Mutational analysis of a nanobody designed against a Streptomycetaceae secreted protein

The target is a secreted protein from Streptomycetaceae, possibly a single domain of it, with the sequence: MRRTERTLAVTALTACALIGVATGPAAASGDVLLPHPGPEGLVWVEEWTGDGGVASGGAWEKLPTVLTVACEGGGDVRVTMSQESEVAAFTVDCPAGEAAVGSVTMDPGVVRSGSFVIGVDASADTIRWALTVTQPES

The starting binder is a nanobody (VHH), numbered sequentially along its chain: ELQLVESGGGLVQAGGSLTVSCAASGFTFSDYTMHWSRQAPGKERELVATILFGGRKEYADTVKGRFTISRDNAKNTLYLQMNSLKPEDTAMYYCARQEAIYFGRLYWGQGTQVTVSG

Computed backbone of the complex, before any changes:
């Protein structure tokens, strides 16, 4: 099977909120960086290293969306979420020797129903990261 | 090793029904959102249905009301029940786990062909 990337029309739009509060469990080196997000989750990338990303469906525009990234390894990651255009972008600093967590919460309607793409650009190919997307019911 | 194997495709008359299945192995199936996509000859691949790991289901407008996605986590199996089939539903059908992009692994099955005649 040939790799398939979804191509979306690009309109520059940034909904950037620095919500750099580490609220999840601090992962020990070599352990799970982010736990499985449970039934409100859409995406769980349990571990990746370096540049990467994920595509998924199942977003519902009537719910808020929480995109969370944890990382470690010295450097930073830049995280983007896109549908037809970029709907969120933020950076998480990735300390050496311990994990850090960053997240953004998007109000209902910011993420439209359907599919989305998340990109993770790591400043070094040794940075380890995890990612969840949830849509909590209020 | 991660594997997704579709089956159950075939030739069916317009107005008929068919269920396709996807057997998953090599990962904790219940932890992942799963999708059915399809690709008709000469067309781009399109997302058909999604089932979240919490059980919520989403459908493309073109199949809503006719198709039902479901999963059996005990059997590591994803299903797509297709009713009221139309010639426009003719396509190769693929199951997918959430898709890794860039340097990630891409987890698609080989697909199963559904052909609707009449």
């Amino acid at each position: 099977m040939r790799r398939t990337e979804r191509t979306l029309a690009v309109t520059a739009l940034t909904a950037c909120a620095l919500i750099g509060v580490a609220t999840g469990p601090a992962a020990a080196s070599g352990d799970v960086l982010l736990p499985h997000p449970g039934p409100e989750g859409l995406v769980w990338v349990e571990e990746w290293t370096g540049d990467g990303g994920v595509a998924s469906g199942g977003a519902w525009e009537k719910l808020p969306t929480v995109l969370t990234v944890a990382c470690e390894g010295g450097g930073d990651v830049r995280v983007t979420m896109s549908q037809e255009s970029e709907v969120a972008a933020f950076t998480v600093d990735c300390p050496a020797g311990e994990a850090a967590v960053g997240s953004v919460t998007m109000d209902p309607g910011v993420v439209r129903s359907g599919s989305f793409v998340i990109g993770v650009d790591a400043s070094a190919d040794t940075i380890r990261w995890a990612l969840t997307v949830t849509q909590p019911e209020s | 090793e991660l594997q997704l194997v579709e089956s159950g495709g075939g030739l069916v008359q317009a107005g008929g029904s068919l269920t396709v299945s996807c057997a998953a192995s090599g990962f904790t199936f219940s932890d992942y959102t799963m999708h059915w996509s399809r690709q008709a000859p000469g067309k781009e691949r399109e997302l058909v249905a999604t089932i979240l790991f919490g059980g919520r289901k989403e459908y493309a407008d073109t199949v809503k009301g006719r198709f039902t996605i479901s999963r059996d986590n005990a059997k590591n199996t994803l299903y797509l029940q297709m009713n009221s089939l139309k010639p426009e539903d003719t396509a190769m059908y693929y199951c997918a786990r959430q898709e890794a992009i860039y340097f990630g692994r891409l987890y698609w099955g080989q697909g199963t062909q559904v052909t609707v005649s009449g």

All structures and outcomes described here are computed predictions that have not been verified by measurement.

1. Gly104Val, in the binder's CDR3, is predicted to be strongly unfavorable relative to the starting design, which serves as the reference. Gly104 only grazes target Trp48, yet with valine in its place the nanobody cannot be positioned reliably on the target. Since so little direct contact is at stake, the loop may need a backbone conformation, or a tight fit, that glycine permits and a β-branched residue does not. Gly104 is retained.

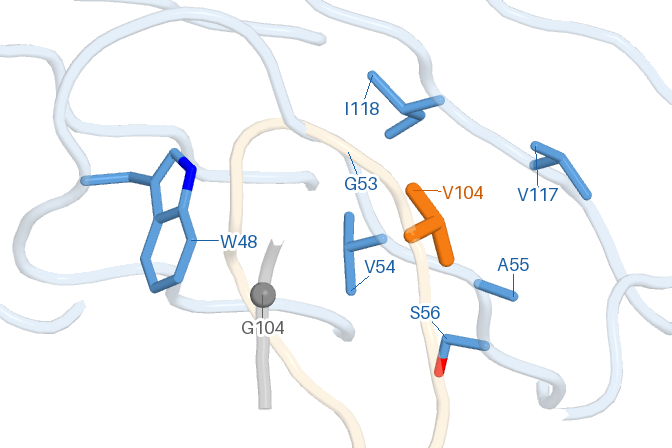
Gly104Val, with the variant laid onto the reference pose, showing the old residue in gray, the new side chain in orange and target residues, including Trp48, Val54 and Val117, in blue. Each close-up shows one of several predicted models, with close polar atoms joined by dashes; the description keeps to bonds found in a majority of the models.

2. The His35Leu+Leu106His candidate is compared with the reference, and its predicted binding is about equivalent. In CDR1, His35 hydrogen-bonds to target Ser56 and lies against Ser56 and Gly57, while Leu106 in CDR3 rests on target Arg3. Neither replacement keeps a stable contact. The binder shifts, losing contacts through Thr33 and Thr50, but its Leu52, Phe53 and Arg56 gain packing against target Gly57, Trp44 and Leu42, respectively. These gains may offset the losses. Neither mutation is carried forward.

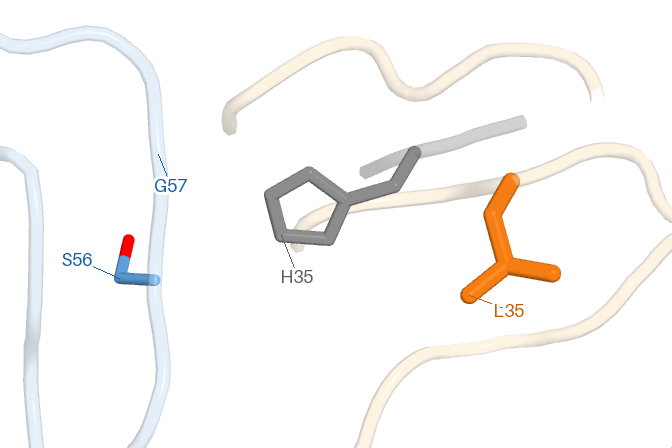
His35Leu beside target Ser56 and Gly57.

3. For Glu99Gln in CDR3, the predicted outcome is a loss of affinity. The mutation removes a negative charge with little change in shape, and the main-chain hydrogen bond to target Ala55 survives. Binder His35 loses its bond to target Ser56, but candidate 2 loses that bond at no net cost, so the contacts do not fully explain the decline. The reference is unchanged.

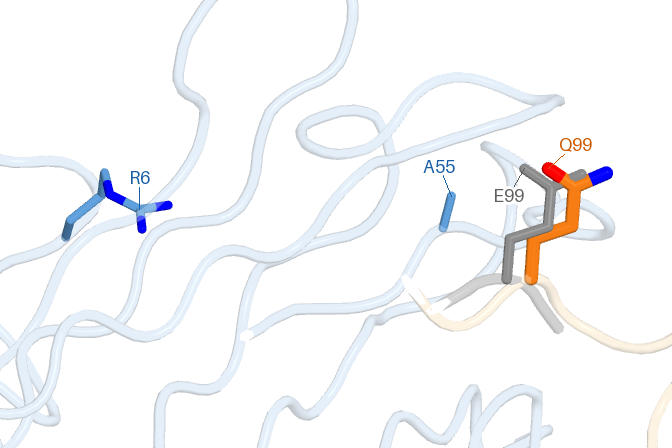
Glu99Gln with target Arg6 and Ala55.

4. Judged against the reference, Tyr32Trp in CDR1 confers diminished predicted binding. Tyr32 makes only marginal contact with target Trp44 and Glu46, whereas the larger indole packs against both. The binder also moves: its Gln98 gains hydrogen bonds to target Ser56 and the Leu42 backbone, but its His35 loses the bond to target Ser56 and contact with Gly57, and its Thr50 leaves target Gly58. The added bulk seems to improve local packing at the expense of the fit elsewhere, and the mutation is dropped.

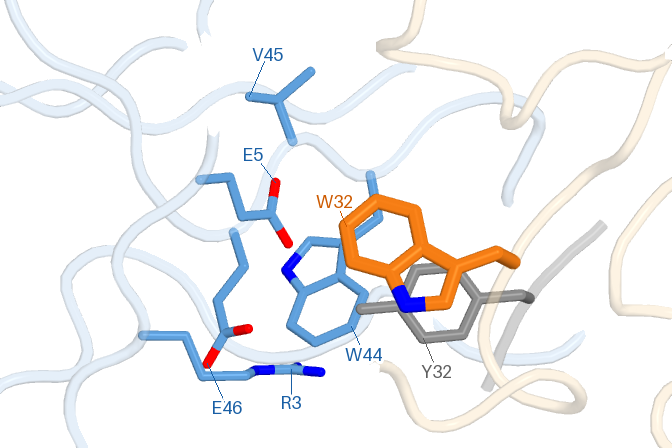
Tyr32Trp with target residues including Trp44, Val45 and Glu46.

5. For the Tyr32Lys candidate, modelled affinity relative to the reference falls sharply. The light contact of tyrosine with target Trp44 and Glu46 gives way to a complex with no dependable geometry, although lysine could in principle pair with the glutamate. Together with candidate 4, this suggests that a ring of tyrosine's size and shape helps to organize CDR1. Tyr32 stays.

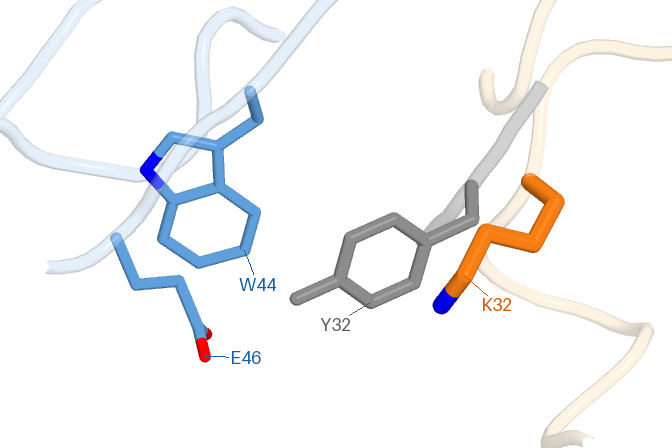
Tyr32Lys with target Trp44 and Glu46.

6. Leu52Ile, in CDR2, is predicted to be favorable. Leucine touches target Leu42 and Gly58, and isoleucine keeps only the former contact. The gains appear in its neighbors: binder Phe53 adds packing against target Pro39 and Trp44, and binder Gly54 forms a main-chain hydrogen bond with Pro39. Moving the side-chain branch closer to the backbone plausibly seats CDR2 better against this target loop. The candidate becomes the reference.

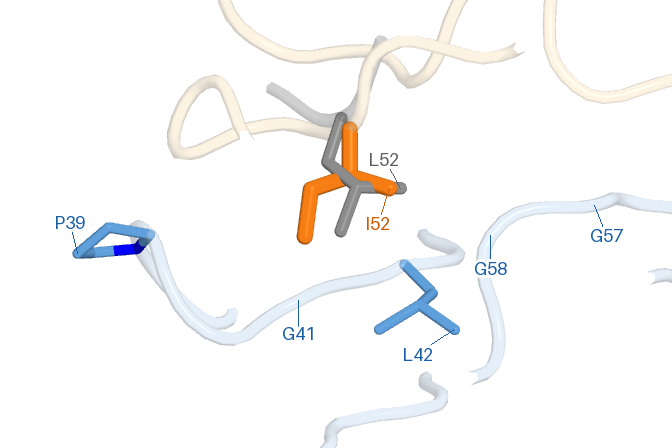
Leu52Ile among target Pro39, Gly41, Leu42, Gly57 and Gly58.

7. When the CDR1 candidate Asp31Ser+Tyr32His is set against the new reference, its computed binding is worse. Ser31 preserves the backbone hydrogen bond to target His36 but lacks the packing of aspartate against target His36 and Trp44. Tyr32, which in this reference hydrogen-bonds to target Glu46, becomes a histidine with no persistent contact. Both shorter side chains may fail to reach their partners, although their effects cannot be separated. Both mutations are discarded.

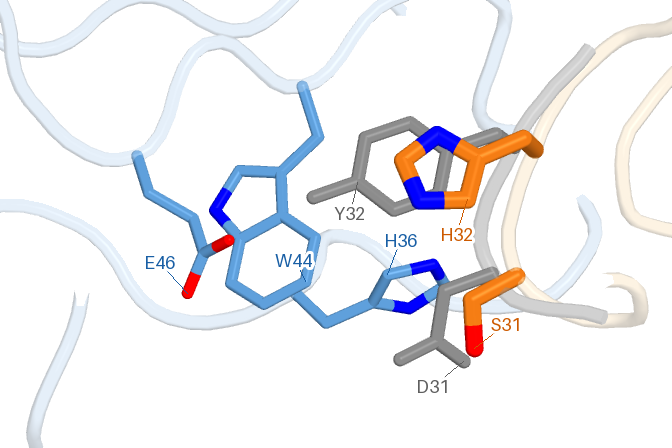
Asp31Ser+Tyr32His with target His36, Trp44 and Glu46.

8. For Ile101Trp in CDR3, the predicted outcome is essentially no change in affinity. Both residues lie against target Gly53, Val54 and Ala55, but tryptophan lacks the main-chain hydrogen bond that isoleucine makes with Gly53. This stretch of strand apparently accommodates a larger hydrophobic group without rewarding it. The reference keeps Ile101.

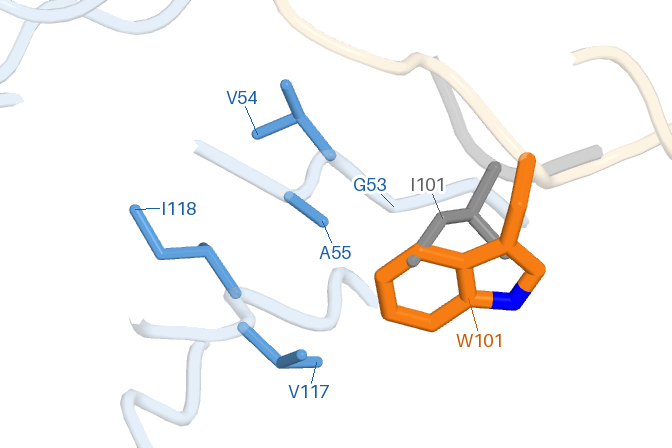
Ile101Trp with target Gly53, Val54, Ala55, Val117 and Ile118.

9. Relative to the reference, Arg56Leu in CDR2 is expected to confer greatly diminished binding. Arg56 hydrogen-bonds to target Gln135 and the Gly58 backbone and lies against target Trp60. Leucine, shorter and without side-chain donors, merely brushes target Leu42 and Gly58. The binder is also displaced, so that its Thr33 loses a bond to the target Leu42 backbone and its His35 no longer packs against target Ser56 and Gly57. Arginine thus appears to anchor the pose through its reach and its polar tip, and it is retained.

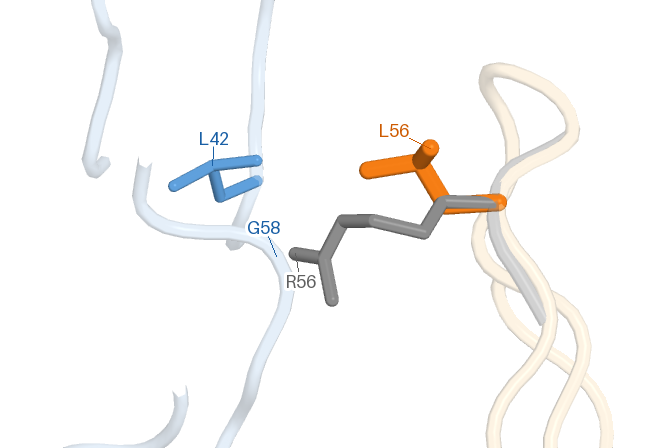
Arg56Leu with target Leu42 and Gly58, the reference binder being laid onto the new pose.

10. For the Phe53Asn candidate, predicted affinity stays about level with the reference. In CDR2, Phe53 contacts target His36, Pro37, Pro39 and the segment from Gly41 to Trp44. Asparagine keeps the packing with Pro39 and forms hydrogen bonds to target His36 and the Gly38 backbone, while a change in pose brings binder Leu47 against target Ser115. These new interactions may compensate for the lost nonpolar surface, implying that an aromatic ring is not essential here. The mutation is not adopted.

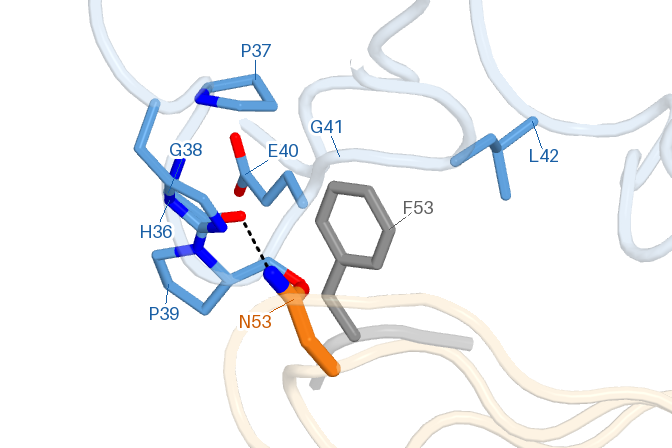
Phe53Asn with the target segment from His36 to Leu42.

11. Ile101Gly+Tyr102Pro, in CDR3, is computed to be favorable. Gly101 keeps the main-chain bond to target Gly53 but gives up the packing of isoleucine, and Pro102 only skims target Trp48 and Gly52, where tyrosine rests on Trp48. Binder Ala100 now meets target Val45, and binder His35 bonds to the target Gly57 backbone while losing its packing with Ser56. Backbone bonds from binder Asp31 and Glu99 to target His36 and Ala55 also disappear. The contacts alone do not explain the gain; a flexible glycine beside a rigid proline may favor a better loop shape. Neither mutation can be credited alone, and both join Ile52 in the new reference.

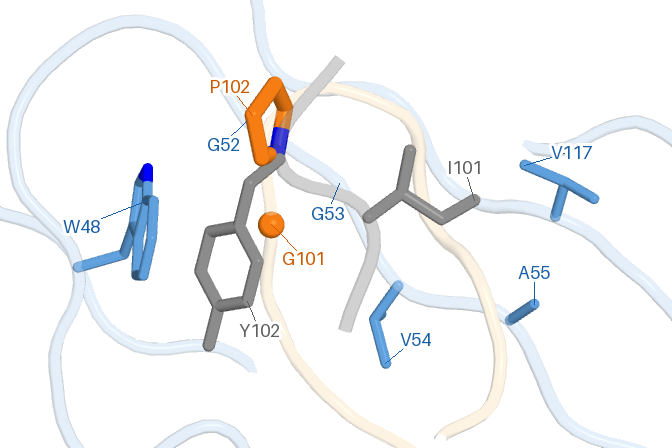
Ile101Gly+Tyr102Pro with target Trp48, Gly52 to Ala55 and Val117.

12. The His35Tyr candidate is assessed against this reference, and its predicted binding is far worse. Tyrosine preserves the hydrogen bond and packing with target Gly57 and extends to Gly58. Around it, binder Thr33 moves its hydrogen bond from target Leu42 to Gly41, binder Thr50 and Phe53 lose contact with target Gly57 and Pro37, respectively, and binder Asp31 regains its bond to target His36. These mixed changes hardly account for so large a penalty. Because leucine is tolerated in candidate 2, albeit with a second mutation, crowding by the larger ring is a reasonable inference. His35 is kept.

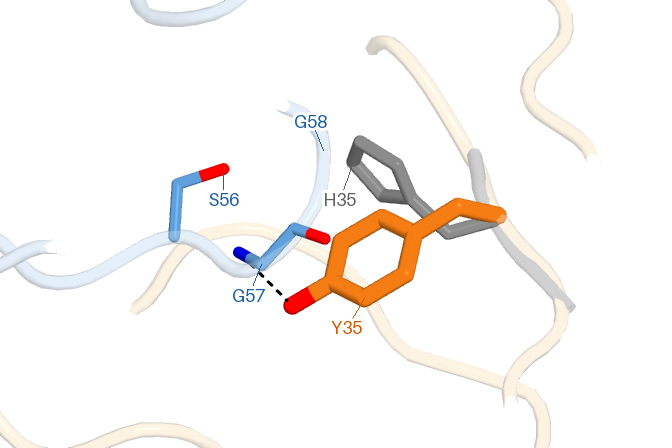
His35Tyr with target Ser56, Gly57 and Gly58, the reference binder being laid onto the new pose.

13. For Gly101Glu, the predicted outcome is a large loss of affinity. The main-chain hydrogen bond to target Gly53 is lost, leaving only a glancing contact. A carboxylate may be poorly suited to the nonpolar surroundings of target Val54, where isoleucine and tryptophan both fit in the earlier loop. The reference stands.

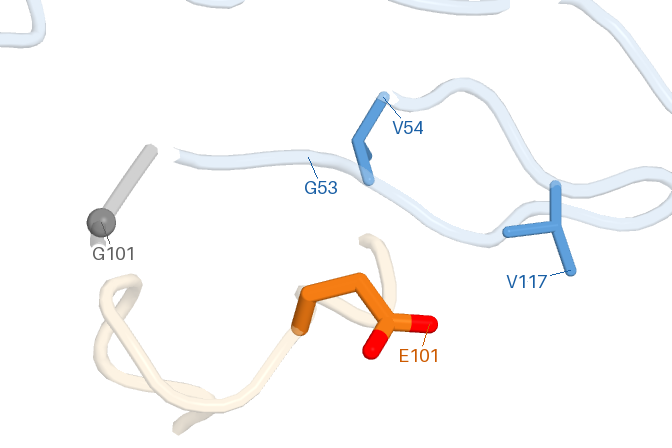
Gly101Glu with target Gly53, Val54 and Val117, the reference binder being laid onto the new pose.

14. Judged against the reference, Glu58Tyr in CDR2 confers much weaker modelled binding. Binder Glu58 lies against target Gly58 and Trp60; tyrosine keeps the first contact but exchanges Trp60 for target Gly114. Binder Arg56 gains a salt bridge with target Glu137, and binder His35 trades its bond to target Gly57 for packing with Ser56. The glutamate may help to hold CDR2 against target Trp60, although the size of the loss is not evident from the contacts. The mutation is rejected.

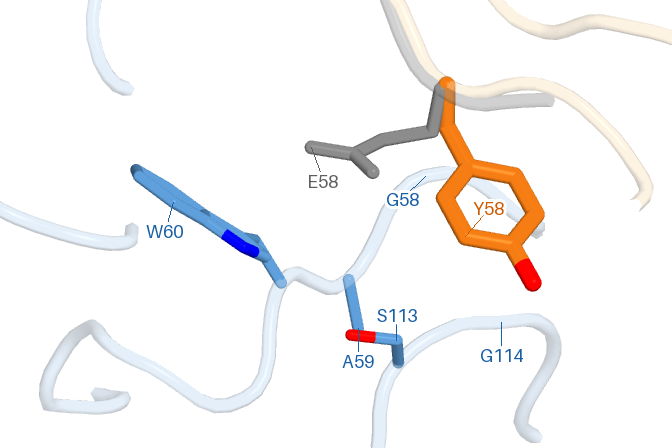
Glu58Tyr with target Gly58, Ala59, Trp60, Ser113 and Gly114.

15. For the Gly101Arg candidate, expected affinity relative to the reference falls steeply. The main-chain bond to target Gly53 persists, so the contacts offer no explanation, and loss of that bond cannot be a cause shared with candidate 13. Either charge may be unwelcome here, or the loop may require glycine once Pro102 is present. Gly101 remains.

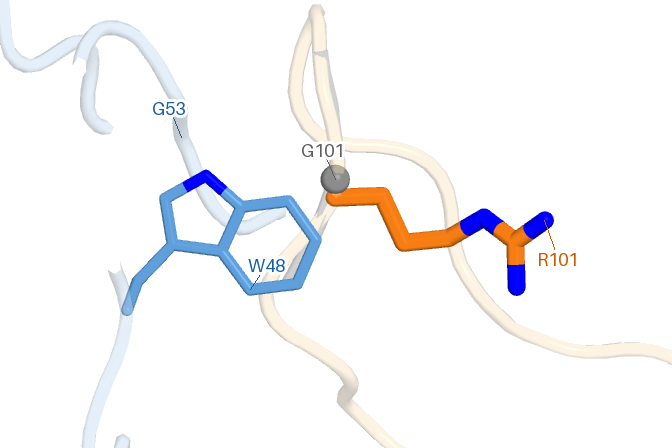
Gly101Arg with target Trp48 and Gly53.

16. Phe53Met, in CDR2, is predicted to be favorable. Methionine keeps the packing against target His36, Pro37 and Gly41 to Trp44, as well as the main-chain bond with Gly41, and gives up only Pro39. Binder Asp31 recovers its backbone bond to target His36, and binder Thr33 adds a bond to the target Gly41 backbone and contact with Leu42, although binder His35 loses its bond to target Gly57. A flexible nonpolar chain may fill the site much as the ring does while letting CDR1 settle more closely. The mutation is carried forward.

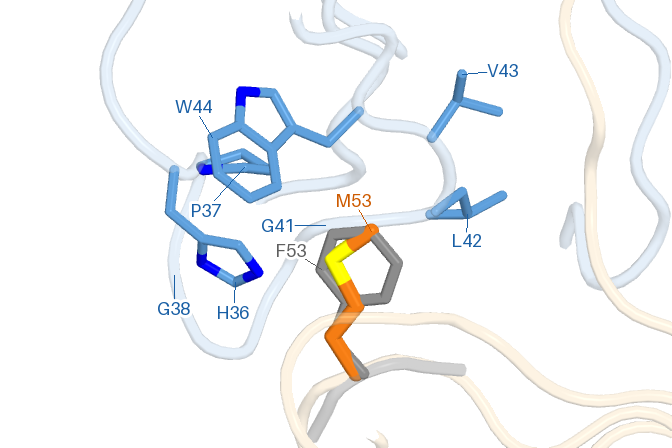
Phe53Met with target His36, Pro37, Gly38 and Gly41 to Trp44.

The best design overall is Leu52Ile+Phe53Met+Ile101Gly+Tyr102Pro. It is predicted to bind far better than the starting nanobody, and its interface is modelled with confidence. Its sequence is: ELQLVESGGGLVQAGGSLTVSCAASGFTFSDYTMHWSRQAPGKERELVATIIMGGRKEYADTVKGRFTISRDNAKNTLYLQMNSLKPEDTAMYYCARQEAGPFGRLYWGQGTQVTVSG

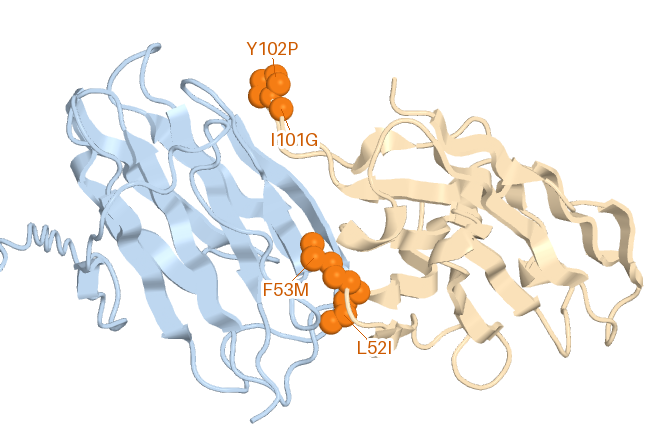
The whole final complex, with the target in pale blue, the binder in pale orange and the side chains that differ from the starting design as orange spheres.

The predictions favor a binder whose CDR1 and CDR2 together engage the target segment from His36 to Trp44. This suits β-branched isoleucine at binder position 52 and flexible, nonpolar methionine at 53, with Asp31, Thr33 and Gly54 supplying hydrogen bonds, largely to the target backbone. A second target patch, from Ser56 to Trp60, is met by binder His35, Thr50, Arg56 and Glu58. Here the preference is for moderate size at position 35, a long hydrogen-bond donor at 56 and glutamate over tyrosine at 58. In CDR3, Gln98 bonds to the backbone of target Trp44, Ala100 lies against target Val45 and Trp48, and a compact Gly101–Pro102 pair is favored, with the glycine bonding to target Gly53.

The same predictions argue against charged residues at binder position 101, tyrosine at 35 or 58, leucine at 56 and glutamine at 99. They also favor preserving binder Tyr32 and Gly104, which scarcely touch the target in the starting design yet fare better than the replacements examined. On this surface, larger side chains bring no predicted benefit, and the improvements accompany residues of equal or smaller size that appear to let their neighbors fit more closely.